Client: An arginine sits on one strand of my target, primosomal replication protein N from Burkholderiaceae, with acidic residues on neighbouring strands. What suits such a surface?

The target sequence is: MDSRAGPVVEPRLAESGFDPVNQVRLTGELVGKETLRYTPAGIPILDARLAHRCEVTQAGHRRQVEFDIALSFSGPLAQRADGLRLGQAIDAIGFLAPRRRQSKSLTLHVTRYAAIDPASHEPNSN

My starting nanobody is: DVQLVESGGGLVQPGGSLRLSCAASESISSIHMIAWYRQGPGEQRELVAVIVSGGTTDYADSVKGRFTISRDNAKNMVYLLMSNLRPEDTAVYYCNRLFYSPWGQGTQVTVSS

Here is the predicted structure of the unmutated complex.
Amino acid sequence: MDSRAGPVVEPRLAESGFDPVNQVRLTGELVGKETLRYTPAGIPILDARLAHRCEVTQAGHRRQVEFDIALSFSGPLAQRADGLRLGQAIDAIGFLAPRRRQSKSLTLHVTRYAAIDPASHEPNSN
Amino acid sequence: DVQLVESGGGLVQPGGSLRLSCAASESISSIHMIAWYRQGPGEQRELVAVIVSGGTTDYADSVKGRFTISRDNAKNMVYLLMSNLRPEDTAVYYCNRLFYSPWGQGTQVTVSS
Repeated sequence: MDSRAGPVVEPRLAESGFDPVNQVRLTGELVGKETLRYTPAGIPILDARLAHRCEVTQAGHRRQVEFDIALSFSGPLAQRADGLRLGQAIDAIGFLAPRRRQSKSLTLHVTRYAAIDPASHEPNSN
Repeated sequence: DVQLVESGGGLVQPGGSLRLSCAASESISSIHMIAWYRQGPGEQRELVAVIVSGGTTDYADSVKGRFTISRDNAKNMVYLLMSNLRPEDTAVYYCNRLFYSPWGQGTQVTVSS
């Protein structure tokens, strides 16, 4: 193993103290849900979409934020999430990654979630 | 804030059709997603149809193939065309831009003989 010739300097990752973080928490409403499917290894996968809206302050100004994002649930979590109805409010935690190596869009790969009971929310009753 | 006002509800016999309208107070072209929800007597509110700004739609399983959501950005309108109505479709129907806290009054749909 002697092919390290050339001017390339090895990266110094071990000394940087770098601890990468990739954790995202979003609340939203389930606005798409596909059929539960399985990988060749038998792992359950559920693909869904979460719609998010909030107001944030950025540079002293209020900004409305609205988007939908793909969700992916795997394993036993996917089997539980398959019971969610369209419109279910959820609080999801996971990490962002493309679905496929070449994808330009990101998916939230959910590692945990809590379903919010919409029966505790009333419509405006004016 | 955008106000959304529902209309077009009424009494219809099973198998009938009805078109609901959702009128927006501002341009809907800047709103990413609008949806129709319904709440039947003693029931939880459920999302029945959603449309995004790019035109993609999705539906609850209970209404797939019977309901069609559409948007007309030039008229600031969102519609829900309901076909082959069933008694279990009886509900107050609301349009909203997701999780939007102030709901409108909704429009009542009653499917009964």

Consultant: Every structure I describe, and every rise, fall or standstill in binding, is a computed estimate rather than a measurement. Numbering runs sequentially along each chain, not by an antibody scheme. All changes are in the binder, and each variant is compared with the running best, initially your starting design.

Client: In which direction do Ile31 to Leu, Tyr59 to Trp and Tyr100 to Lys together push binding?

Consultant: Downward, as predicted. The changes span all three CDR loops, but neither this variant nor the start docks convincingly, so contacts cannot explain the drop.

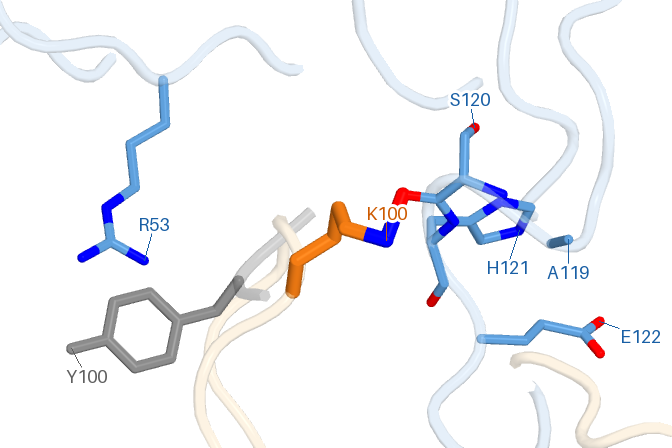
Tyr100 to Lys near target Arg53 and Glu122, with the old side chain gray, the new one orange and target residues blue. Only one of the repeated predictions is pictured each time, with dashes for its possible hydrogen bonds; the text goes by what most predictions agree on, which may be fewer bonds.

Client: Is the interaction likely to be reinforced by Phe99 to Arg?

Consultant: Yes, likely reinforced. A credible pose now emerges, with this CDR3 arginine grazing target Glu29, Gly87, Pro118 and His121. Its positive charge may suit Glu29 better than an aromatic ring does, though such light contact hardly explains the gain. This becomes the running best.

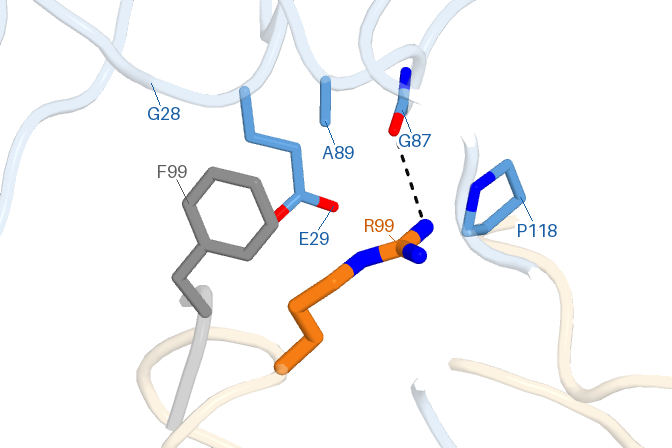
Phe99 to Arg, with target Glu29, Gly87 and Pro118.

Client: Up, down or flat for His32 to Asn with Arg99 to Met?

Consultant: Down, by prediction. In CDR1, His32 packs against target Glu66, Phe67 and Asp68, hydrogen bonding to both the side chain and backbone of Asp68. The variant gives up that ring along with the charge at 99 and has no reliable pose. Either change could be responsible.

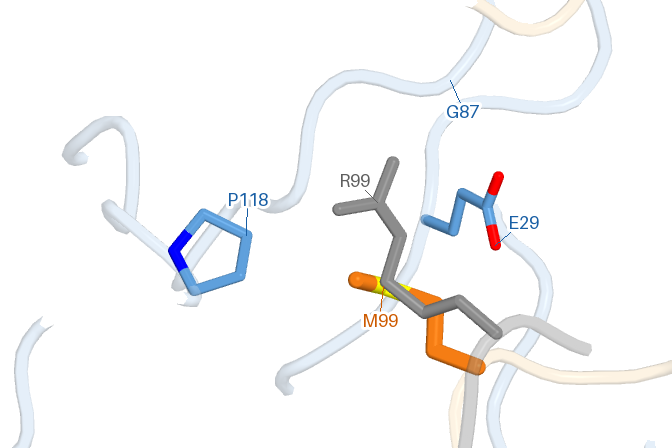
Arg99 to Met beside target Glu29, Gly87 and Pro118.

Client: Which way does Asp58 to Leu move binding?

Consultant: The model moves it downward. Asp58, in CDR2, rests against target Gly32 and Leu86 and hydrogen bonds to the backbone of Lys33. Leucine's side chain cannot make that bond, which may contribute to the pose becoming uncertain.

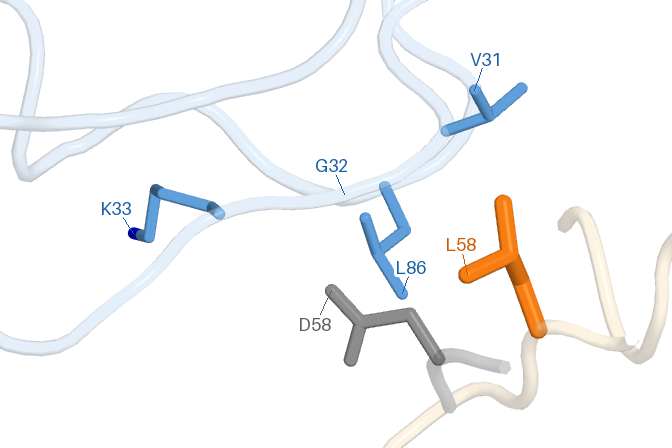
Asp58 to Leu near target Gly32, Lys33 and Leu86.

Client: Would Val50 to Met, Arg99 to Lys and Ser101 to Asp strengthen the interaction?

Consultant: No, it is likely much undermined. Val50 in CDR2 sits against target Val31, and Ser101 in CDR3 hydrogen bonds to target Arg53. Lysine keeps the charge at 99, and aspartate might seem a natural partner for Arg53, yet no dependable pose survives. I cannot single out a cause.

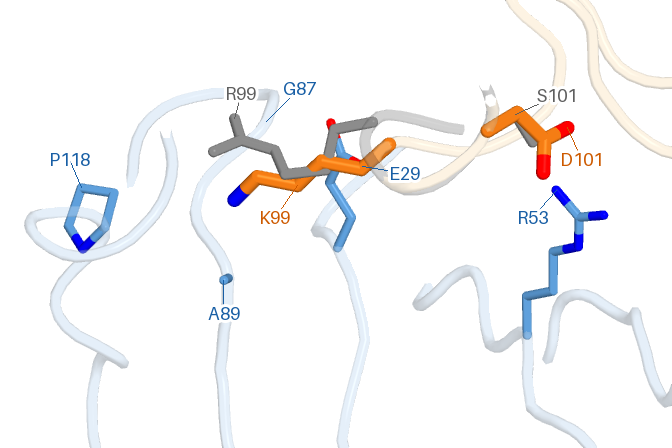
Arg99 to Lys and Ser101 to Asp, laid onto the earlier design's pose, with target Glu29 and Arg53.

Client: Is Arg99 to Glu up, down or flat?

Consultant: Far down, in the prediction, with no trustworthy pose. Reversing the charge puts a carboxylate where arginine brushes target Glu29, so repulsion between the acids is a reasonable inference.

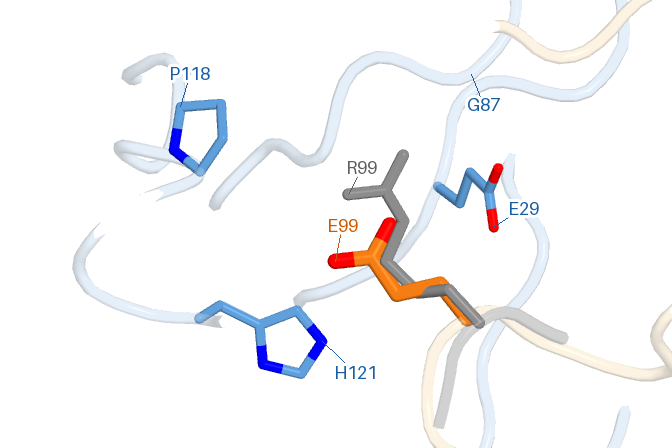
Arg99 to Glu near target Glu29, Pro118 and His121.

Client: Where do His32 to Val, Asp58 to Phe and Arg99 to Leu take binding?

Consultant: Nowhere much; it is predicted to stay put, though the pose shifts. Val32 loses histidine's bonds to target Asp68 but packs on target Glu66 and bonds to it through its own backbone. Phe58 moves onto target Val31, Arg49 and Asp68. Leu99 lies against target Gly28 and Glu29, with a backbone hydrogen bond to Arg53. Elsewhere, binder Glu46 loses its salt bridge to target Arg85. Nonpolar residues can apparently serve at these positions in combination, but the running best stands.

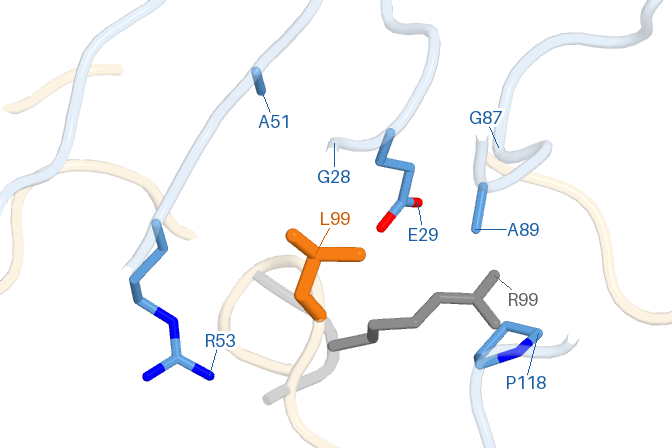
Arg99 to Leu, with target Gly28, Glu29 and Arg53.

Client: Are Tyr59 to Val, Arg97 to Lys and Arg99 to Ser likely to reinforce the interaction?

Consultant: No, they likely undermine it, and the docking becomes unclear. Tyr59 only skims target Leu86, whereas Arg97 in CDR3 forms a salt bridge with target Glu66, despite lying near the like-charged Arg53. Lysine may reproduce that bridge poorly, but the loss of Arg99 could matter as much.

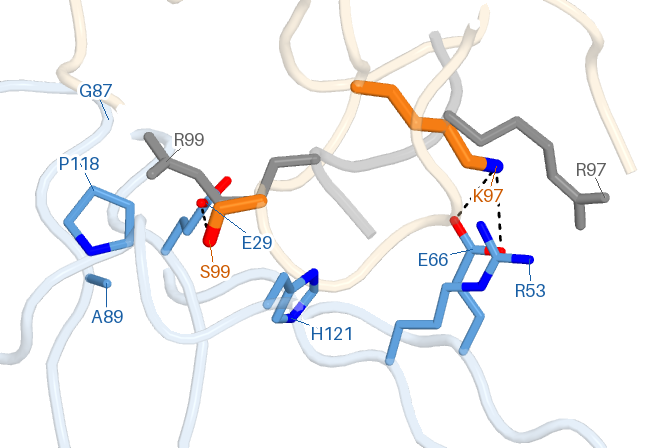
Arg99 to Ser and Arg97 to Lys near target Glu29, Arg53 and Glu66.

Client: Up, down or flat with Val50 to Leu, Arg97 to Glu and Leu98 to Asp?

Consultant: Sharply down, as modelled, with no settled pose. Leu98 packs against target Arg53, and acids at 97 and 98 might be expected to attract that arginine. However, target Glu29 and Glu66 flank it and could repel them, and the Arg97 bridge is forfeited. The larger residue against target Val31 may also contribute.

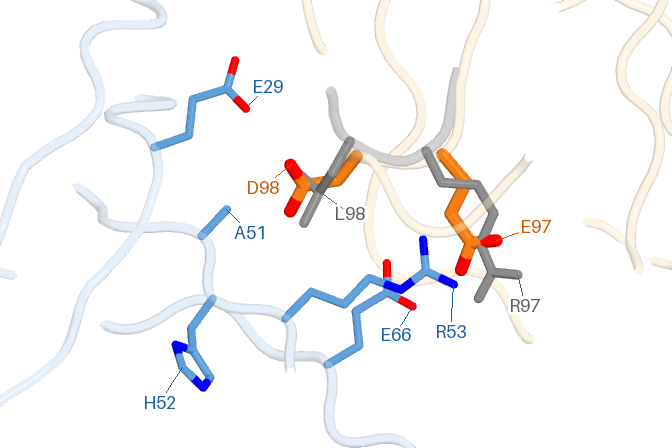
Leu98 to Asp and Arg97 to Glu, laid onto the earlier design's pose, with target Glu29, Arg53 and Glu66.

Client: In which direction does Val52 to Tyr push binding?

Consultant: Neither; the estimate stays about level. In CDR2, valine just reaches target Asp68, while the larger tyrosine packs against it. Meanwhile binder Met33 loses its packing on that aspartate, and Asp58 lets go of target Gly32 and Lys33. It looks like an even trade, and tyrosine is not kept.

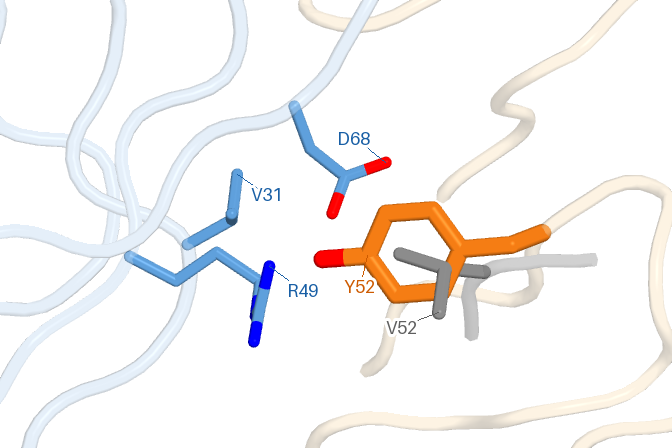
Val52 to Tyr beside target Val31, Arg49 and Asp68.

Client: Is the interaction reinforced by Val50 to Thr with Pro102 to Asp?

Consultant: No, likely undermined, and the pose is in doubt. Threonine brings a hydroxyl to the greasy contact with target Val31. Pro102 has no steady contact, but replacing it could loosen CDR3, and it adds a negative charge. This pair cannot separate those effects.

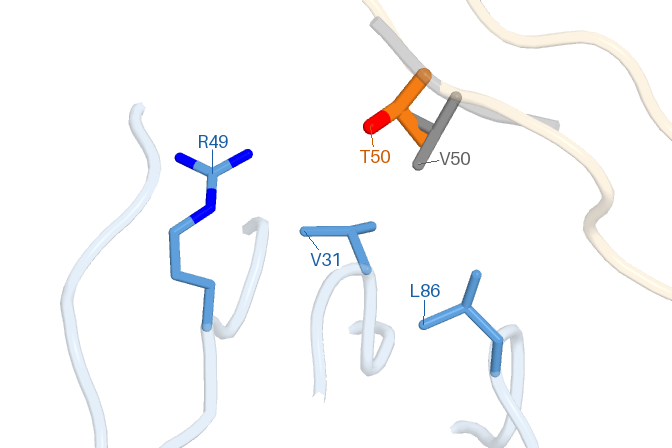
Val50 to Thr near target Val31, Arg49 and Leu86.

Client: Up, down or flat for Val52 to Thr, Asp58 to Asn and Arg97 to Glu?

Consultant: Predicted far down, without a convincing pose. The CDR2 changes, near target Asp68 and Gly32, roughly preserve shape. The third again turns target Glu66's salt bridge partner into an acid, making it my main suspect, although it is never tested alone.

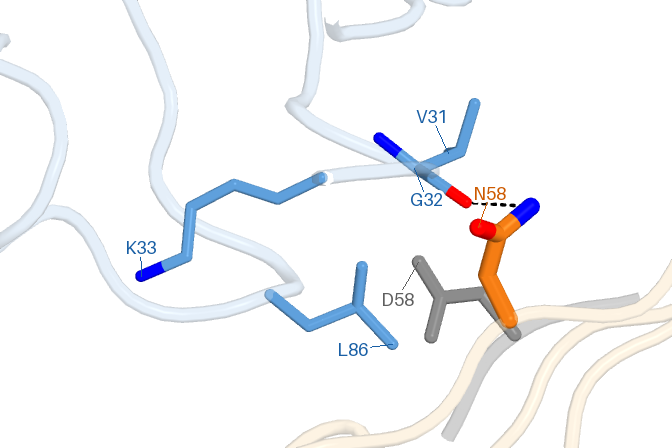
Asp58 to Asn, with target Gly32, Lys33 and Leu86.

Client: Which way does binding go with Val50 to Thr and Asp58 to Glu?

Consultant: It is expected to stay about where it is. Threonine, shaped much like valine, still packs on target Val31. The longer Glu58 loses the bond to target Lys33 and only brushes Val31, Gly32 and Arg49, while binder Leu47 gains contact with Val31. Threonine is tolerable here, which casts some suspicion on the earlier Pro102 to Asp. Neither change carries forward.

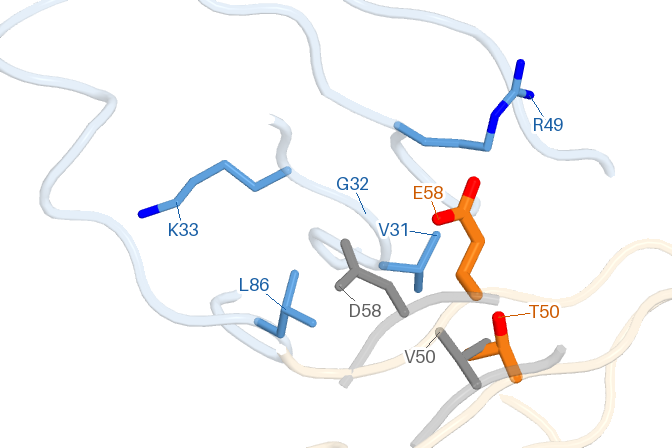
Asp58 to Glu and Val50 to Thr near target Val31, Gly32 and Arg49.

Client: Is Val50 to Met on its own likely to strengthen the interaction?

Consultant: No, likely weaken it, and the model no longer places the binder with confidence. Methionine is hydrophobic too, so I infer that the spot against target Val31 prefers a short, branched side chain to a long, flexible one.

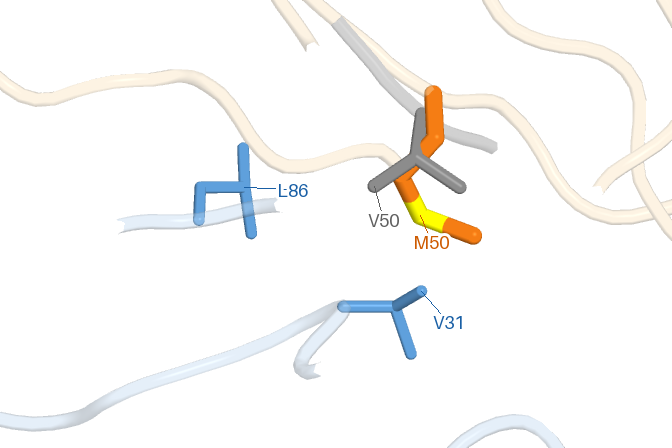
Val50 to Met beside target Val31 and Leu86.

Client: Up, down or flat for Asp58 to Asn, Leu98 to Pro and Ser101 to Arg?

Consultant: Strongly up, by prediction, and the pose shifts. Asn58 keeps the packing on target Gly32. Position 98 leaves target Arg53 for Val31, a nonpolar partner suited to proline's ring. Arg101 trades serine's hydrogen bond to Arg53 for a salt bridge with target Glu122. Binder Leu47 also gains a backbone-to-backbone hydrogen bond with target Leu86, and Arg97 moves clear of Arg53. The changes share the credit, and all enter the new running best.

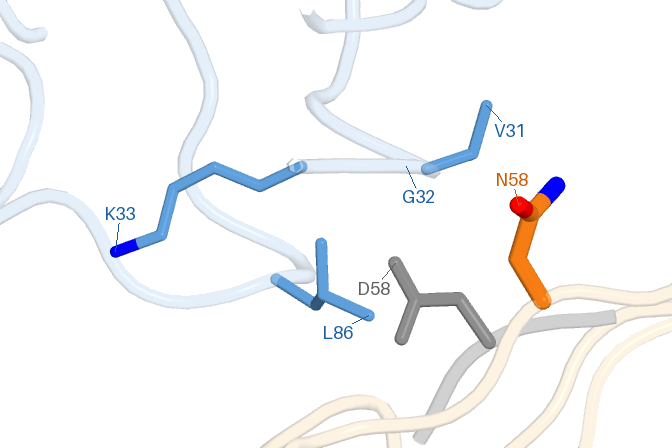
Asp58 to Asn near target Val31, Gly32 and Lys33.

Client: In which direction does Pro98 to His push binding?

Consultant: Downward, in the model. Histidine leaves target Val31 to pack on and hydrogen bond with Arg53. The pose shifts, and although binder Arg99 gains a salt bridge to target Glu29, binder His32 and Met33 lose contacts with target Asp68, and binder Glu46 loses its bridge to Arg85. Proline's compact, rigid ring may hold the loop in a better position overall.

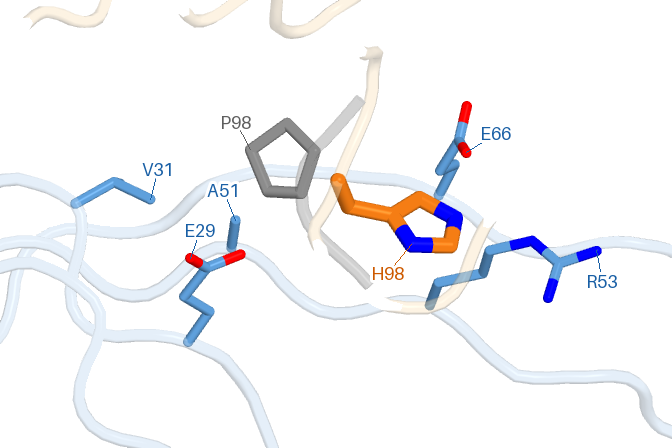
Pro98 to His, with target Glu29, Val31 and Arg53.

Client: Is the interaction likely to be reinforced by Met33 to Val with Gly54 to Ser?

Consultant: Yes, likely greatly reinforced. In CDR1, Met33 touches target Val31 and Asp68, while the smaller valine keeps only Asp68. Binder Val52 now packs on target Val31 and Arg49, and binder Ser53 bonds through its backbone to Asp68, although His32 loses a bond there. Position 54 has no steady contact before or after. Valine may make room for CDR2, or serine may steady that loop. Both join the running best.

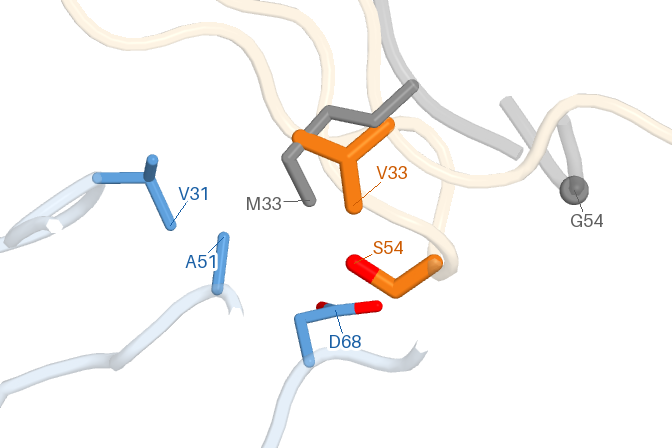
Met33 to Val and Gly54 to Ser near target Val31, Ala51 and Asp68.

Client: Up, down or flat for Pro98 to Ser with Arg101 to Tyr?

Consultant: Down, as computed. Pro98 now nestles against target Glu29, Val31 and Ala51, whereas serine merely grazes Glu29 and Arg53. Tyr101 gives up the salt bridge to target Glu122 for hydrogen bonds with Arg53 and Glu66, while binder Arg99 and Tyr100 lose their packing on Arg53. Binder Arg45 picks up Glu122, but the new polar contacts apparently do not repay the losses.

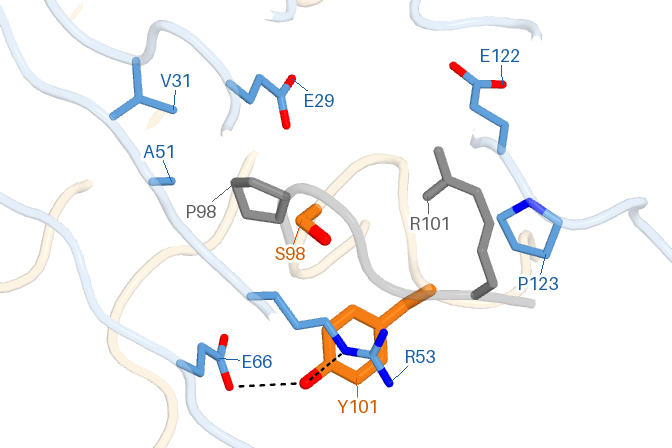
Arg101 to Tyr and Pro98 to Ser, with target Val31, Arg53, Glu66 and Glu122.

Client: Where do Val50 to Ile, Asn58 to Leu and Arg97 to Gly take binding?

Consultant: Steeply downward, by prediction, leaving no reliable pose. Isoleucine adds bulk against target Val31. Leucine cannot copy the hydrogen bond Asn58 now makes to that residue's backbone, and glycine removes the salt bridge to target Glu66. Any of these could contribute.

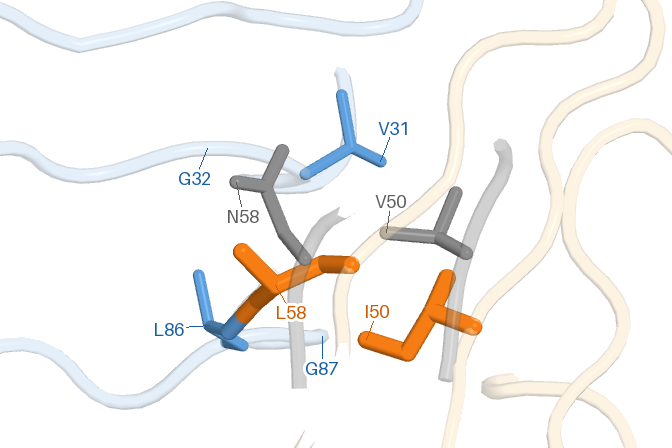
Asn58 to Leu and Val50 to Ile near target Val31, Gly32 and Leu86.

Client: Which design comes out best overall?

Consultant: The one carrying Met33 to Val, Gly54 to Ser, Asp58 to Asn, Leu98 to Pro, Phe99 to Arg and Ser101 to Arg. It is predicted to bind far better than the start, with a confidently modelled interface.

Its sequence is: DVQLVESGGGLVQPGGSLRLSCAASESISSIHVIAWYRQGPGEQRELVAVIVSSGTTNYADSVKGRFTISRDNAKNMVYLLMSNLRPEDTAVYYCNRPRYRPWGQGTQVTVSS

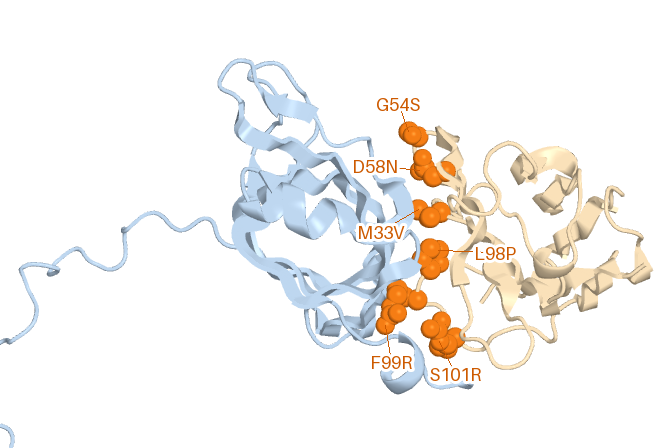
The whole final complex, with the target pale blue, the binder pale orange and side chains that differ from the start as orange spheres.

Client: So what does this target want from a binder?

Consultant: The predictions favor compact nonpolar side chains around target Val31, supplied by binder Val50, Val52 and Pro98. Beside them, they favor small polar groups: Asn58 bonding to the target backbone, and Ser53 bonding to target Asp68, on which Val33 also packs.

In CDR3 they favor arginines, with Arg97 bridging to target Glu66, Arg101 bridging to Glu122, and Arg99 lying against Glu29 and Arg53. Target Arg53 is met by packing, from Tyr100 as well, rather than by an opposite charge. The framework contributes too, with Tyr37 bonding to target Glu29, Leu47 resting on Leu86 and Gly87, and Gln44 on Ala119.

They disfavor methionine at 50, leucine at 58, histidine in place of Pro98 and, especially, glutamate at 99. Every variant that replaces Arg97 or adds an acid to CDR3 is predicted to bind worse, though most carry other changes too. Even with an arginine in the site, the predictions favor answering the acids around it.